# Minibinder variants against bacteriophage Gp15

The surface that the starting binder covers on the bacteriophage Gp15 protein, from Eubacteriales, is made of helices and the loops that join them. It mixes leucine and isoleucine side chains with amides, charged groups and exposed backbone. The binder is a 73-residue minibinder that meets this surface with its first and third helices.

Target sequence: MMKWSVTFDRLPSTATIGGVVYDVAFGYRTMMAAEIEMFRQDISDEQKMLNALNLFYVRNIPPDLDAAVDYMLWFHRGGEPARKGGGSKRRTTRRGYCFLKDAPLIYAAFRQQYGINLRQTPNDSLHWWEFLAMFEALDENTRMAKVMYWRTCDTKGMGKEQKAYIKQMRTLYSLEEPQATMDSRLRLAKRNADMRAYVKRRMEECQNG

Starting binder sequence: MSEEAESFFNNLVLVLEYVLKFIMKKSDDPEAVYKKYLELLPEAKEHISKATNKEEFFKRQEEMYEKVISRLM

Predicted structure:
Amino acid sequence: MMKWSVTFDRLPSTATIGGVVYDVAFGYRTMMAAEIEMFRQDISDEQKMLNALNLFYVRNIPPDLDAAVDYMLWFHRGGEPARKGGGSKRRTTRRGYCFLKDAPLIYAAFRQQYGINLRQTPNDSLHWWEFLAMFEALDENTRMAKVMYWRTCDTKGMGKEQKAYIKQMRTLYSLEEPQATMDSRLRLAKRNADMRAYVKRRMEECQNG
Amino acid sequence: MSEEAESFFNNLVLVLEYVLKFIMKKSDDPEAVYKKYLELLPEAKEHISKATNKEEFFKRQEEMYEKVISRLM
């Protein structure tokens, strides 16, 4: 599989599936919205996937849904292949950020480090992969990068005072939602076990990626 | 119906028909399941067509997905 370079390669703006070209929403705001949908706790996994597909495929979702989901998740990962188990070292088992809850910190970080006002940066003027590269390169002097470090760092080997500080910061910047379980009204969708198992696996790939 | 409403409805149908394959496979009476599904499509189309902005299209599509799935079980 060919590696993509943010600097030197053309960034993808279409998906070719079954010989048909589909326009994709390559802009950073749309992809942030799609990720927010994929982390929602108030709807079924099937509905999360439909919402993300509707956001990502500009006009019509490709009829080959398996391929459509594969491409969308690949695009969401910045072109990296899906990783199993130990391949998630760049993404920890803990969630380091939330585009919804951390919006003020992300806004401030881009102002501070890049001089960019995200409120005035049009969606399609900043490709999702460009945003990801800039987000991952946020300096430790930004509050956003500090918060992500506190949420995800391994405290093993740290002194007692530092561990206590990290624990305090994790509480202060907690991303935990009050409701982590599926709504009981969505119980009927569970009877379609094959589809739900597939969607659940794909949603876990997105959340860990 | 606007082009945008038509797109949201068609995308809903696409996903519903994909899910429907699994529901029918497990059903004692797949033909009855498909008939119920077809009877709900006009309501879904009407509901989505009432949306006036993109946020409403997503909300209405979500409502119809849940309604259709719950009615088929």

All structures and binding outcomes here come from a computer model's assessment of the interface, and none is measured. Each step alters the reference, meaning the best design up to that point, and is compared with it. Changes are always in the binder, and carry forward only when the variant becomes the reference.

## The helix faces over the target's Asn54 and Ile61

Step 1 combines Asn11Phe and Phe58Leu. In helix 1, Asn11 hydrogen bonds to the target's Asn54 and to the backbone of Ile61, while Phe58 in helix 3 rests against the target's Asn54 and Leu55. The variant is predicted to bind worse, and the model cannot place it reliably. A phenylalanine side chain cannot make the hydrogen bonds of Asn11, which may explain the loss, although the effects of the two changes cannot be separated.

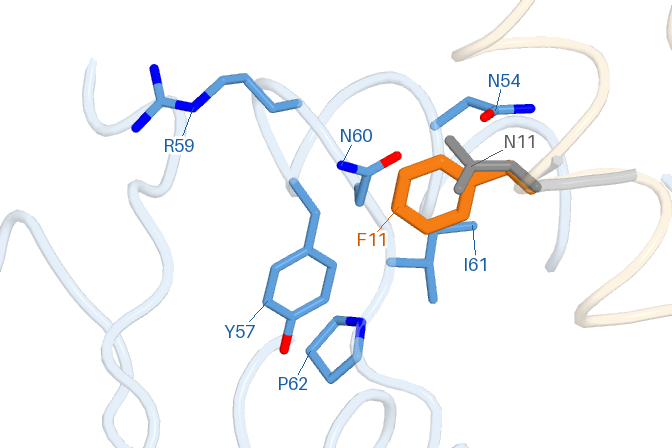
Asn11Phe overlaid on the reference pose near Asn54 and Ile61, with the old side chain in gray, the new one in orange and target residues in blue. Here and below, any dashes link polar atoms that lie close in one sampled model; the description keeps to bonds found in a majority of the models.

Step 2 makes Leu14Met in helix 1, where the leucine lies against the target's Ile61, Pro63 and Leu65. The change is expected to reduce affinity. No dependable bound structure emerges. Methionine is also hydrophobic, so its longer, more flexible shape may be what suits this patch poorly.

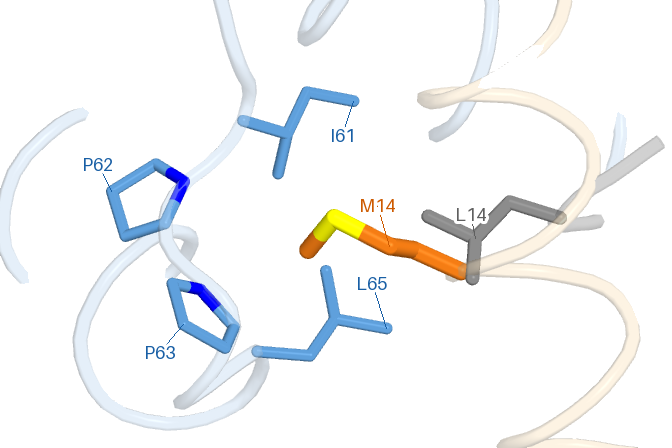
Leu14Met beside the target's Ile61, Pro62, Pro63 and Leu65.

Step 3 tries Phe58Trp, replacing the ring that touches the target's Asn54 and Leu55. The result is a poorer predicted binder, whose position on the target is uncertain. The larger indole may not fit the space available against the target helix.

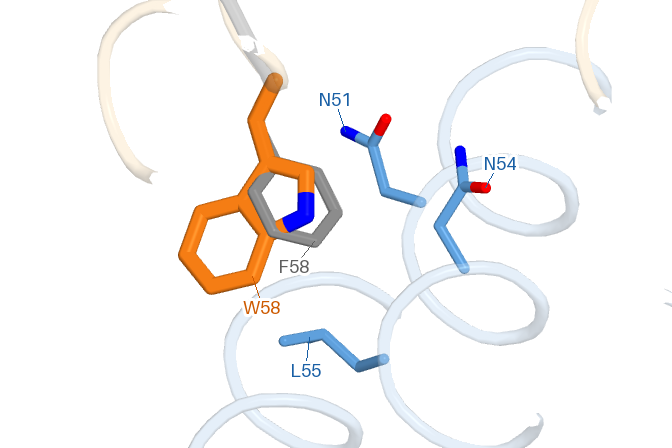
Phe58Trp overlaid on the reference pose, with the target's Asn51, Asn54 and Leu55.

## Along the length of helix 1

Step 4 introduces Lys26Arg at a position with no consistent target contact. Predicted binding is about the same. The binder shifts on the target, but the arginine finds no stable partner either, which fits a neutral exchange of one positive side chain for another. The reference keeps Lys26.

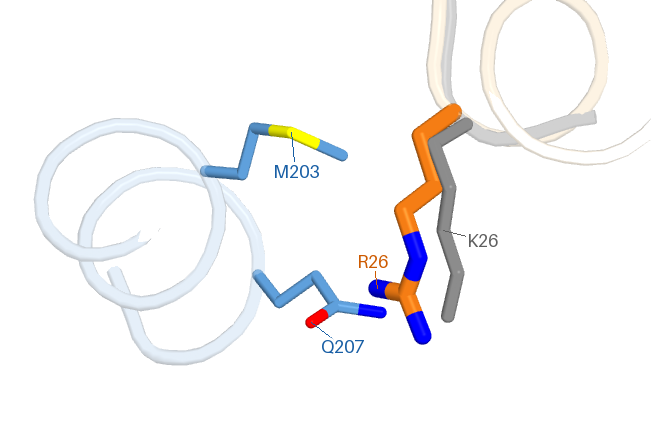
Lys26Arg with the target's Met203 and Gln207, the earlier binder overlaid on the new pose.

Step 5 makes Phe22Lys, replacing a ring that has no persistent contact with the target in the reference. The change is predicted to be tolerated, without a gain, and is not kept. The binder repositions, and Lys22 forms a salt bridge with the target's Glu46. Such a pair may bring little net benefit because both charges interact well with water when apart.

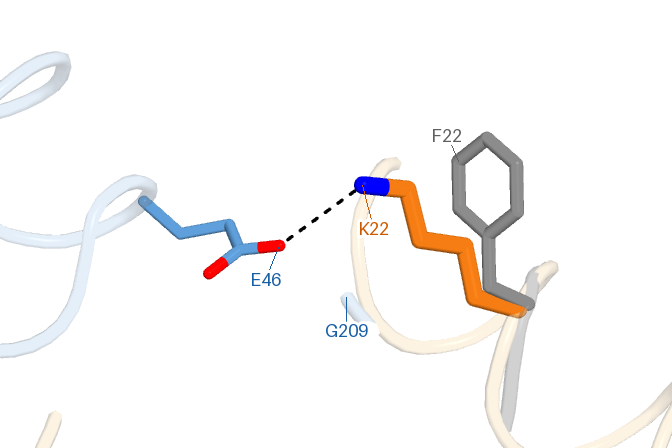
Phe22Lys with the target's Glu46 and Gly209, the earlier binder overlaid on the new pose.

In step 6, Leu12Glu replaces a side chain that only grazes the target's Leu50. This is computed to be unfavorable, and no reliable binding arrangement is found. So slight a contact hardly explains the result. A charge near Leu50 may be costly, or Leu12 may support the binder's own fold.

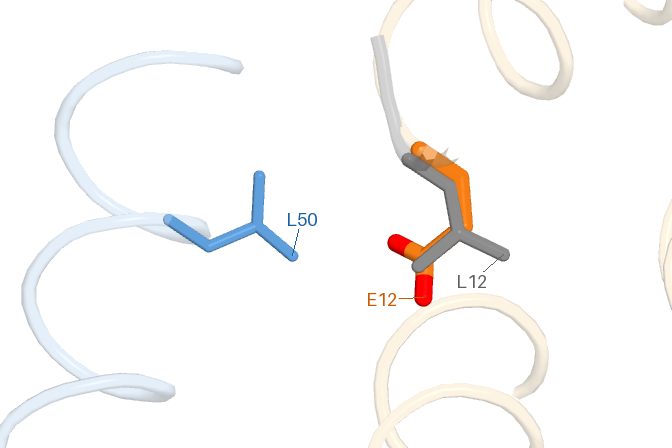
Leu12Glu overlaid on the reference pose near the target's Leu50.

## The start of helix 1 and the target's Arg59 loop

Step 7 makes Ser7Arg, where the serine hydrogen bonds to the backbone of the target's Arg59. The change is expected to enhance affinity greatly, and the variant becomes the reference. Arg7 hydrogen bonds to the backbone of the target's Tyr57 and lies along Arg59. The binder also shifts, bringing its Ile69 against the target's Arg191. Arginine's reach and hydrogen bond donors probably suit the loop's exposed carbonyls, though the new placement may contribute too.

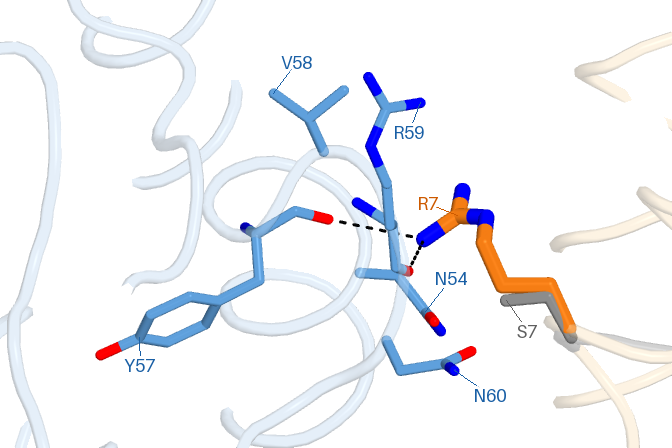
Ser7Arg beside the target's Asn54, Tyr57, Val58 and Arg59.

Step 8 changes the neighboring position with Phe8Asn. The phenylalanine sits against the target's Asn54. This variant is predicted to bind far worse and has no well-defined placement. A small polar amide probably cannot replace the broad packing surface of the ring.

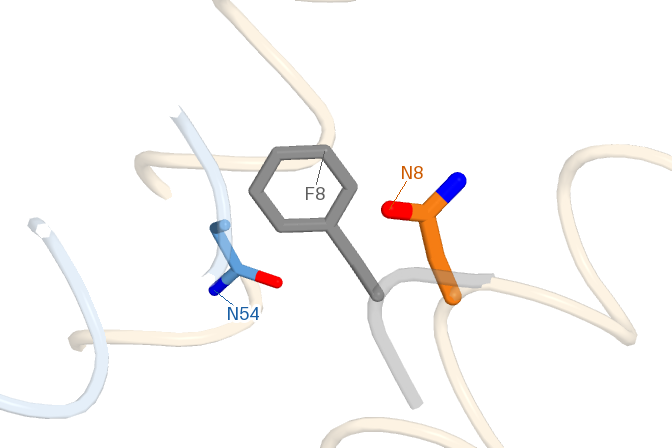
Phe8Asn next to the target's Asn54.

## Helix 3 opposite the target's Gln47

Step 9 pairs Glu62Phe with Arg71Lys. Glu62 forms a salt bridge with the target's Arg40 and touches Ile43 and Gln47, whereas Arg71 has no regular partner on the target. The pair is predicted to be advantageous, and both changes enter the reference.

Phe62 lies against the target's Glu46 and Gln47, and Lys71 remains unengaged. The binder's Glu55 now pairs with Arg40, close to the target's Glu37. Binder Phe58 trades its contact with Asn54 for one with Glu37, and binder Tyr65 loses its packing against Glu46. A ring covering the nonpolar stems of polar side chains is a plausible source of the gain, but this step does not isolate it.

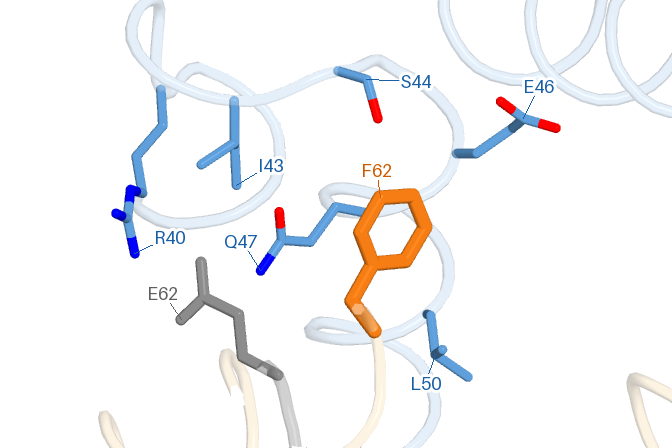
Glu62Phe among the target's Arg40, Ile43, Glu46 and Gln47.

## Helix 1 around the target's Asn54

Step 10 makes Asn11Gln. The asparagine hydrogen bonds to the target's Asn54 and the Ile61 backbone, and also packs against Ile61. The change is computed to be strongly unfavorable, leaving no trustworthy model of the complex. Glutamine carries the same amide one methylene farther out, which suggests that these hydrogen bonds depend on exact reach.

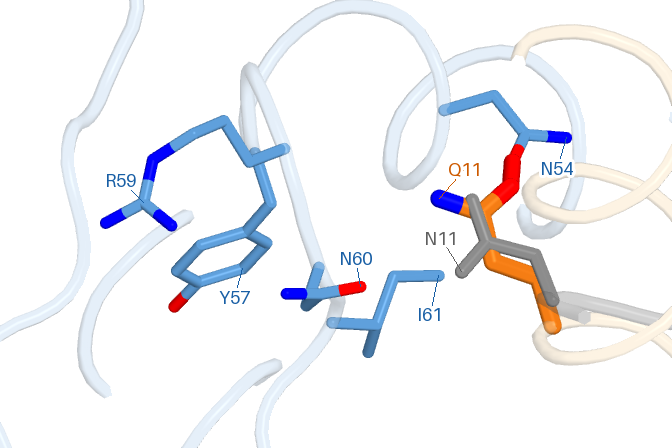
Asn11Gln with the target's Asn54, Arg59, Asn60 and Ile61.

Step 11 tries Phe8Arg, again replacing the ring beside the target's Asn54. The variant is a much poorer predicted binder, and its contacts cannot be assigned with confidence. Both a short polar residue and a long charged one fare badly here, so the position probably needs hydrophobic or aromatic bulk.

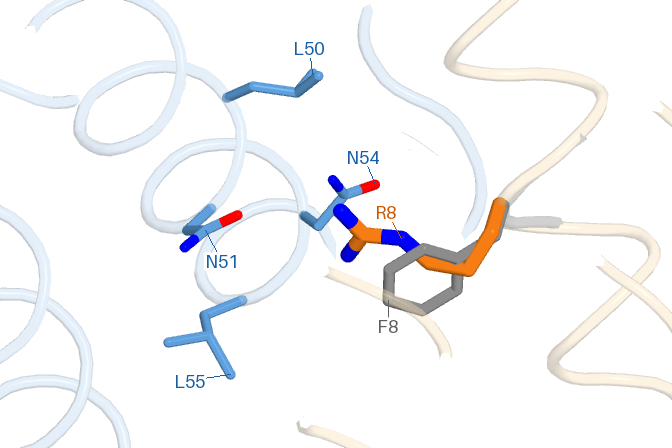
Phe8Arg overlaid on the reference pose, with the target's Leu50, Asn51, Asn54 and Leu55.

## Helix 3 near the target's Glu37 and Arg40

Step 12 introduces Phe58Asp. In the current reference, Phe58 touches the target's Glu37, Asn51 and Leu55. The change is predicted to be severely damaging. Asp58 retains only the Asn51 contact, the binder moves, and its Glu55 loses the salt bridge to Arg40. Lost nonpolar packing and a negative charge brought toward Glu37 are both likely causes.

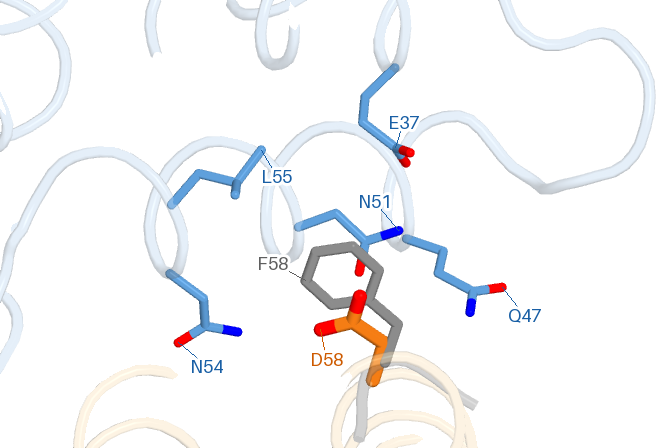
Phe58Asp among the target's Glu37, Asn51, Asn54 and Leu55.

Step 13 reverses a charge with Glu55Arg. The glutamate pairs with the target's Arg40 but also lies near the negative Glu37. Affinity is expected to fall sharply, and the model settles on no clear pose. Repulsion from Arg40, or the extra bulk, may outweigh any attraction to Glu37.

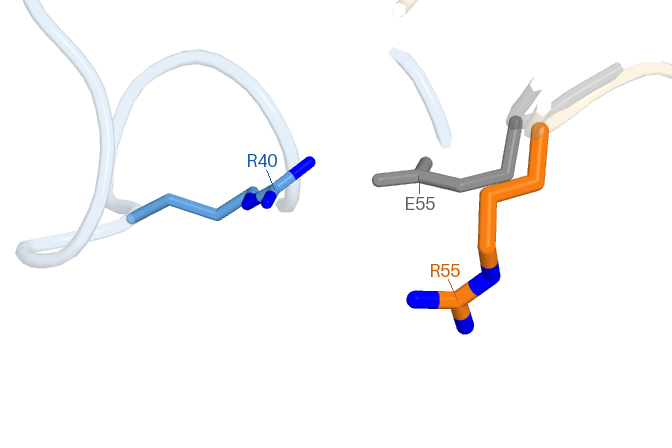
Glu55Arg near the target's Arg40.

## Helix 3 and the target's Arg191 loop

Step 14 makes Ile69Gln, where the isoleucine leans on the target's Arg191. The variant is predicted to bind better and becomes the reference. Gln69 keeps that contact and adds a hydrogen bond to the backbone of the target's Asn192. Elsewhere, binder Ile23 meets Asn192, binder Phe62 meets Arg191, and a backbone hydrogen bond links binder Phe58 to Gln47. Glutamine probably suits this loop because its stem can pack while its amide engages exposed backbone.

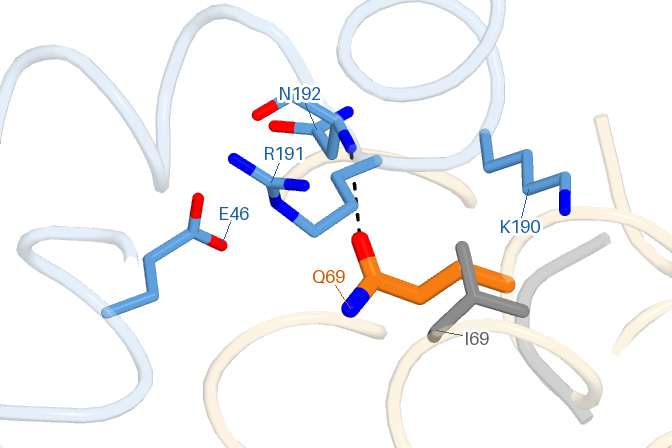
Ile69Gln beside the target's Lys190, Arg191 and Asn192.

## Helix 1 at the target's Pro63 patch

Step 15 tries Leu14Val at the contact with the target's Ile61, Pro63 and Leu65. Predicted affinity is essentially unchanged, so Leu14 stays. Valine still touches Ile61 and Pro63 but no longer reaches Leu65. Together with the methionine result, this suggests that a compact, branched side chain matters more here than touching Leu65.

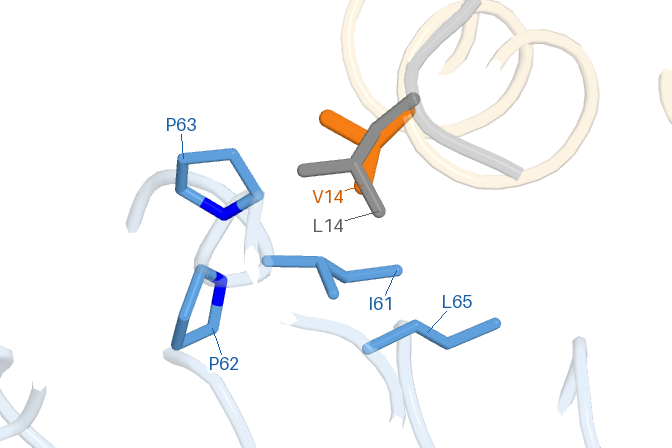
Leu14Val with the target's Ile61, Pro63 and Leu65.

## Helix 3 across the target's polar side chains

Step 16 makes Phe62Gln, replacing a ring that contacts the target's Glu46, Gln47 and Arg191. The change is computed to be highly unfavorable. Gln62 touches and hydrogen bonds to Gln47 but loses the other partners, and the binder's Val19 and Ile23 both part from the target's Asn192. The new hydrogen bond apparently cannot make up for the ring's packing across separate segments of the target.

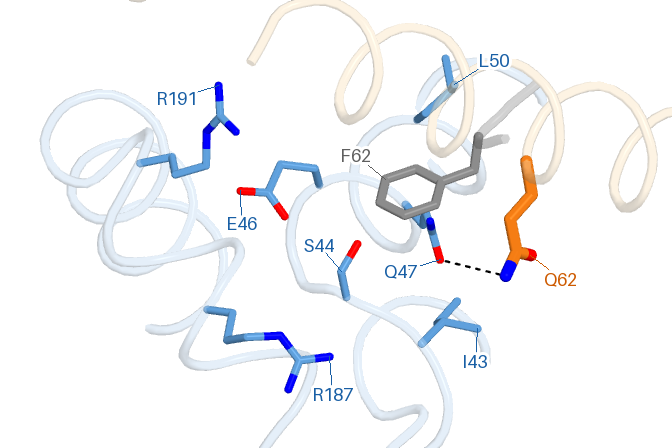
Phe62Gln among the target's Glu46, Gln47 and Arg191.

In step 17, Glu55Gln removes the charge that pairs with the target's Arg40 and sits near Glu37. The variant is predicted to bind about equally well, and Glu55 is retained. Gln55 hydrogen bonds to both target residues, while the backbone bond between binder Phe58 and Gln47 disappears. Giving up the salt bridge may be balanced by the new hydrogen bonds and relief from repulsion.

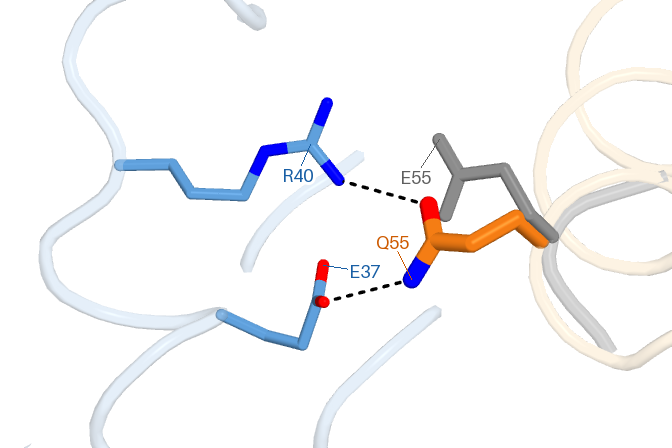
Glu55Gln with the target's Glu37 and Arg40.

## Helix 1 along the target's Tyr57 to Pro63 loop

Step 18 combines Arg7Asp and Leu14Phe. Arg7 lies along the target's Arg59 and hydrogen bonds to the backbone of Asn54, Tyr57 and Arg59, while Leu14 contacts the target's Ile61, Pro63 and Leu65. Together the changes are expected to reduce affinity greatly.

Asp7 forms a salt bridge with Arg59 but lacks the backbone bonds, and Phe14 sits against the target's Asn60 and Ile61. The binder shifts, and its Tyr18 loses packing against the target's Asp66, Met195 and Tyr198. The missing hydrogen bonds, the bulkier ring or both could be responsible.

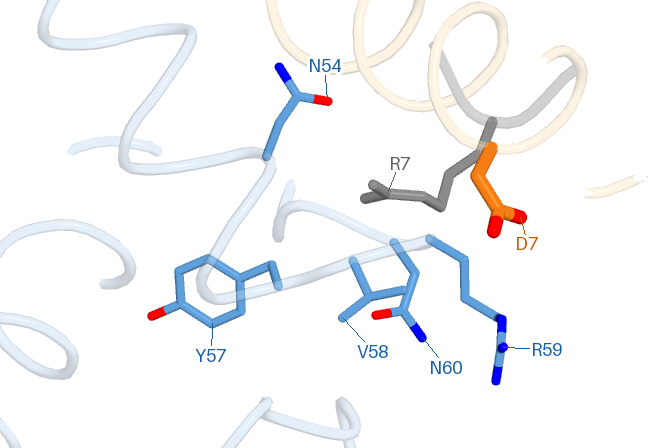
Arg7Asp beside the target's Asn54, Tyr57 and Arg59.

## The whole interface

The best design is the one from step 14. It carries Ser7Arg, Glu62Phe, Ile69Gln and Arg71Lys, has a confidently modelled interface, and is predicted to bind far better than the start.

Final binder sequence: MSEEAERFFNNLVLVLEYVLKFIMKKSDDPEAVYKKYLELLPEAKEHISKATNKEEFFKRQFEMYEKVQSKLM

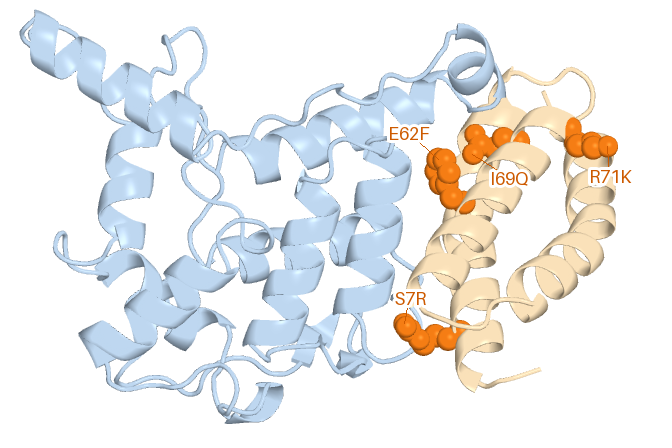
The final complex, with the target in pale blue, the binder in pale orange and side chains that differ from the start as orange spheres.

## What this surface wants from a binder

On binder helix 1, the predictions favor arginine at position 7 to reach the target's loop backbone, phenylalanine at 8 against Asn54, and asparagine at 11 to link Asn54 with the Ile61 backbone. Position 14 suits a compact, branched hydrophobic residue, either leucine or valine. Binder Tyr18 spans the target's Leu65, Asp66, Met195 and Tyr198, though no step tests it.

On helix 3, they favor phenylalanine at both 58 and 62, even though many of the nearby target side chains are polar. Glutamine at 69 combines packing with a backbone hydrogen bond, and position 55 accepts glutamate or glutamine opposite the target's Arg40. The changes tried at 22 and 26 make little predicted difference, but only in the starting design. In the final model both positions contact the target's Asp194, so they may no longer be so permissive.

The predictions argue against polar or charged replacements for Phe8, a longer amide at 11, glutamate at 12, methionine at 14, arginine at 55, tryptophan or aspartate at 58, and glutamine at 62. Overall, they favor well-fitted packing and hydrogen bonds to the target's backbone, and a new salt bridge alone does not ensure better predicted binding.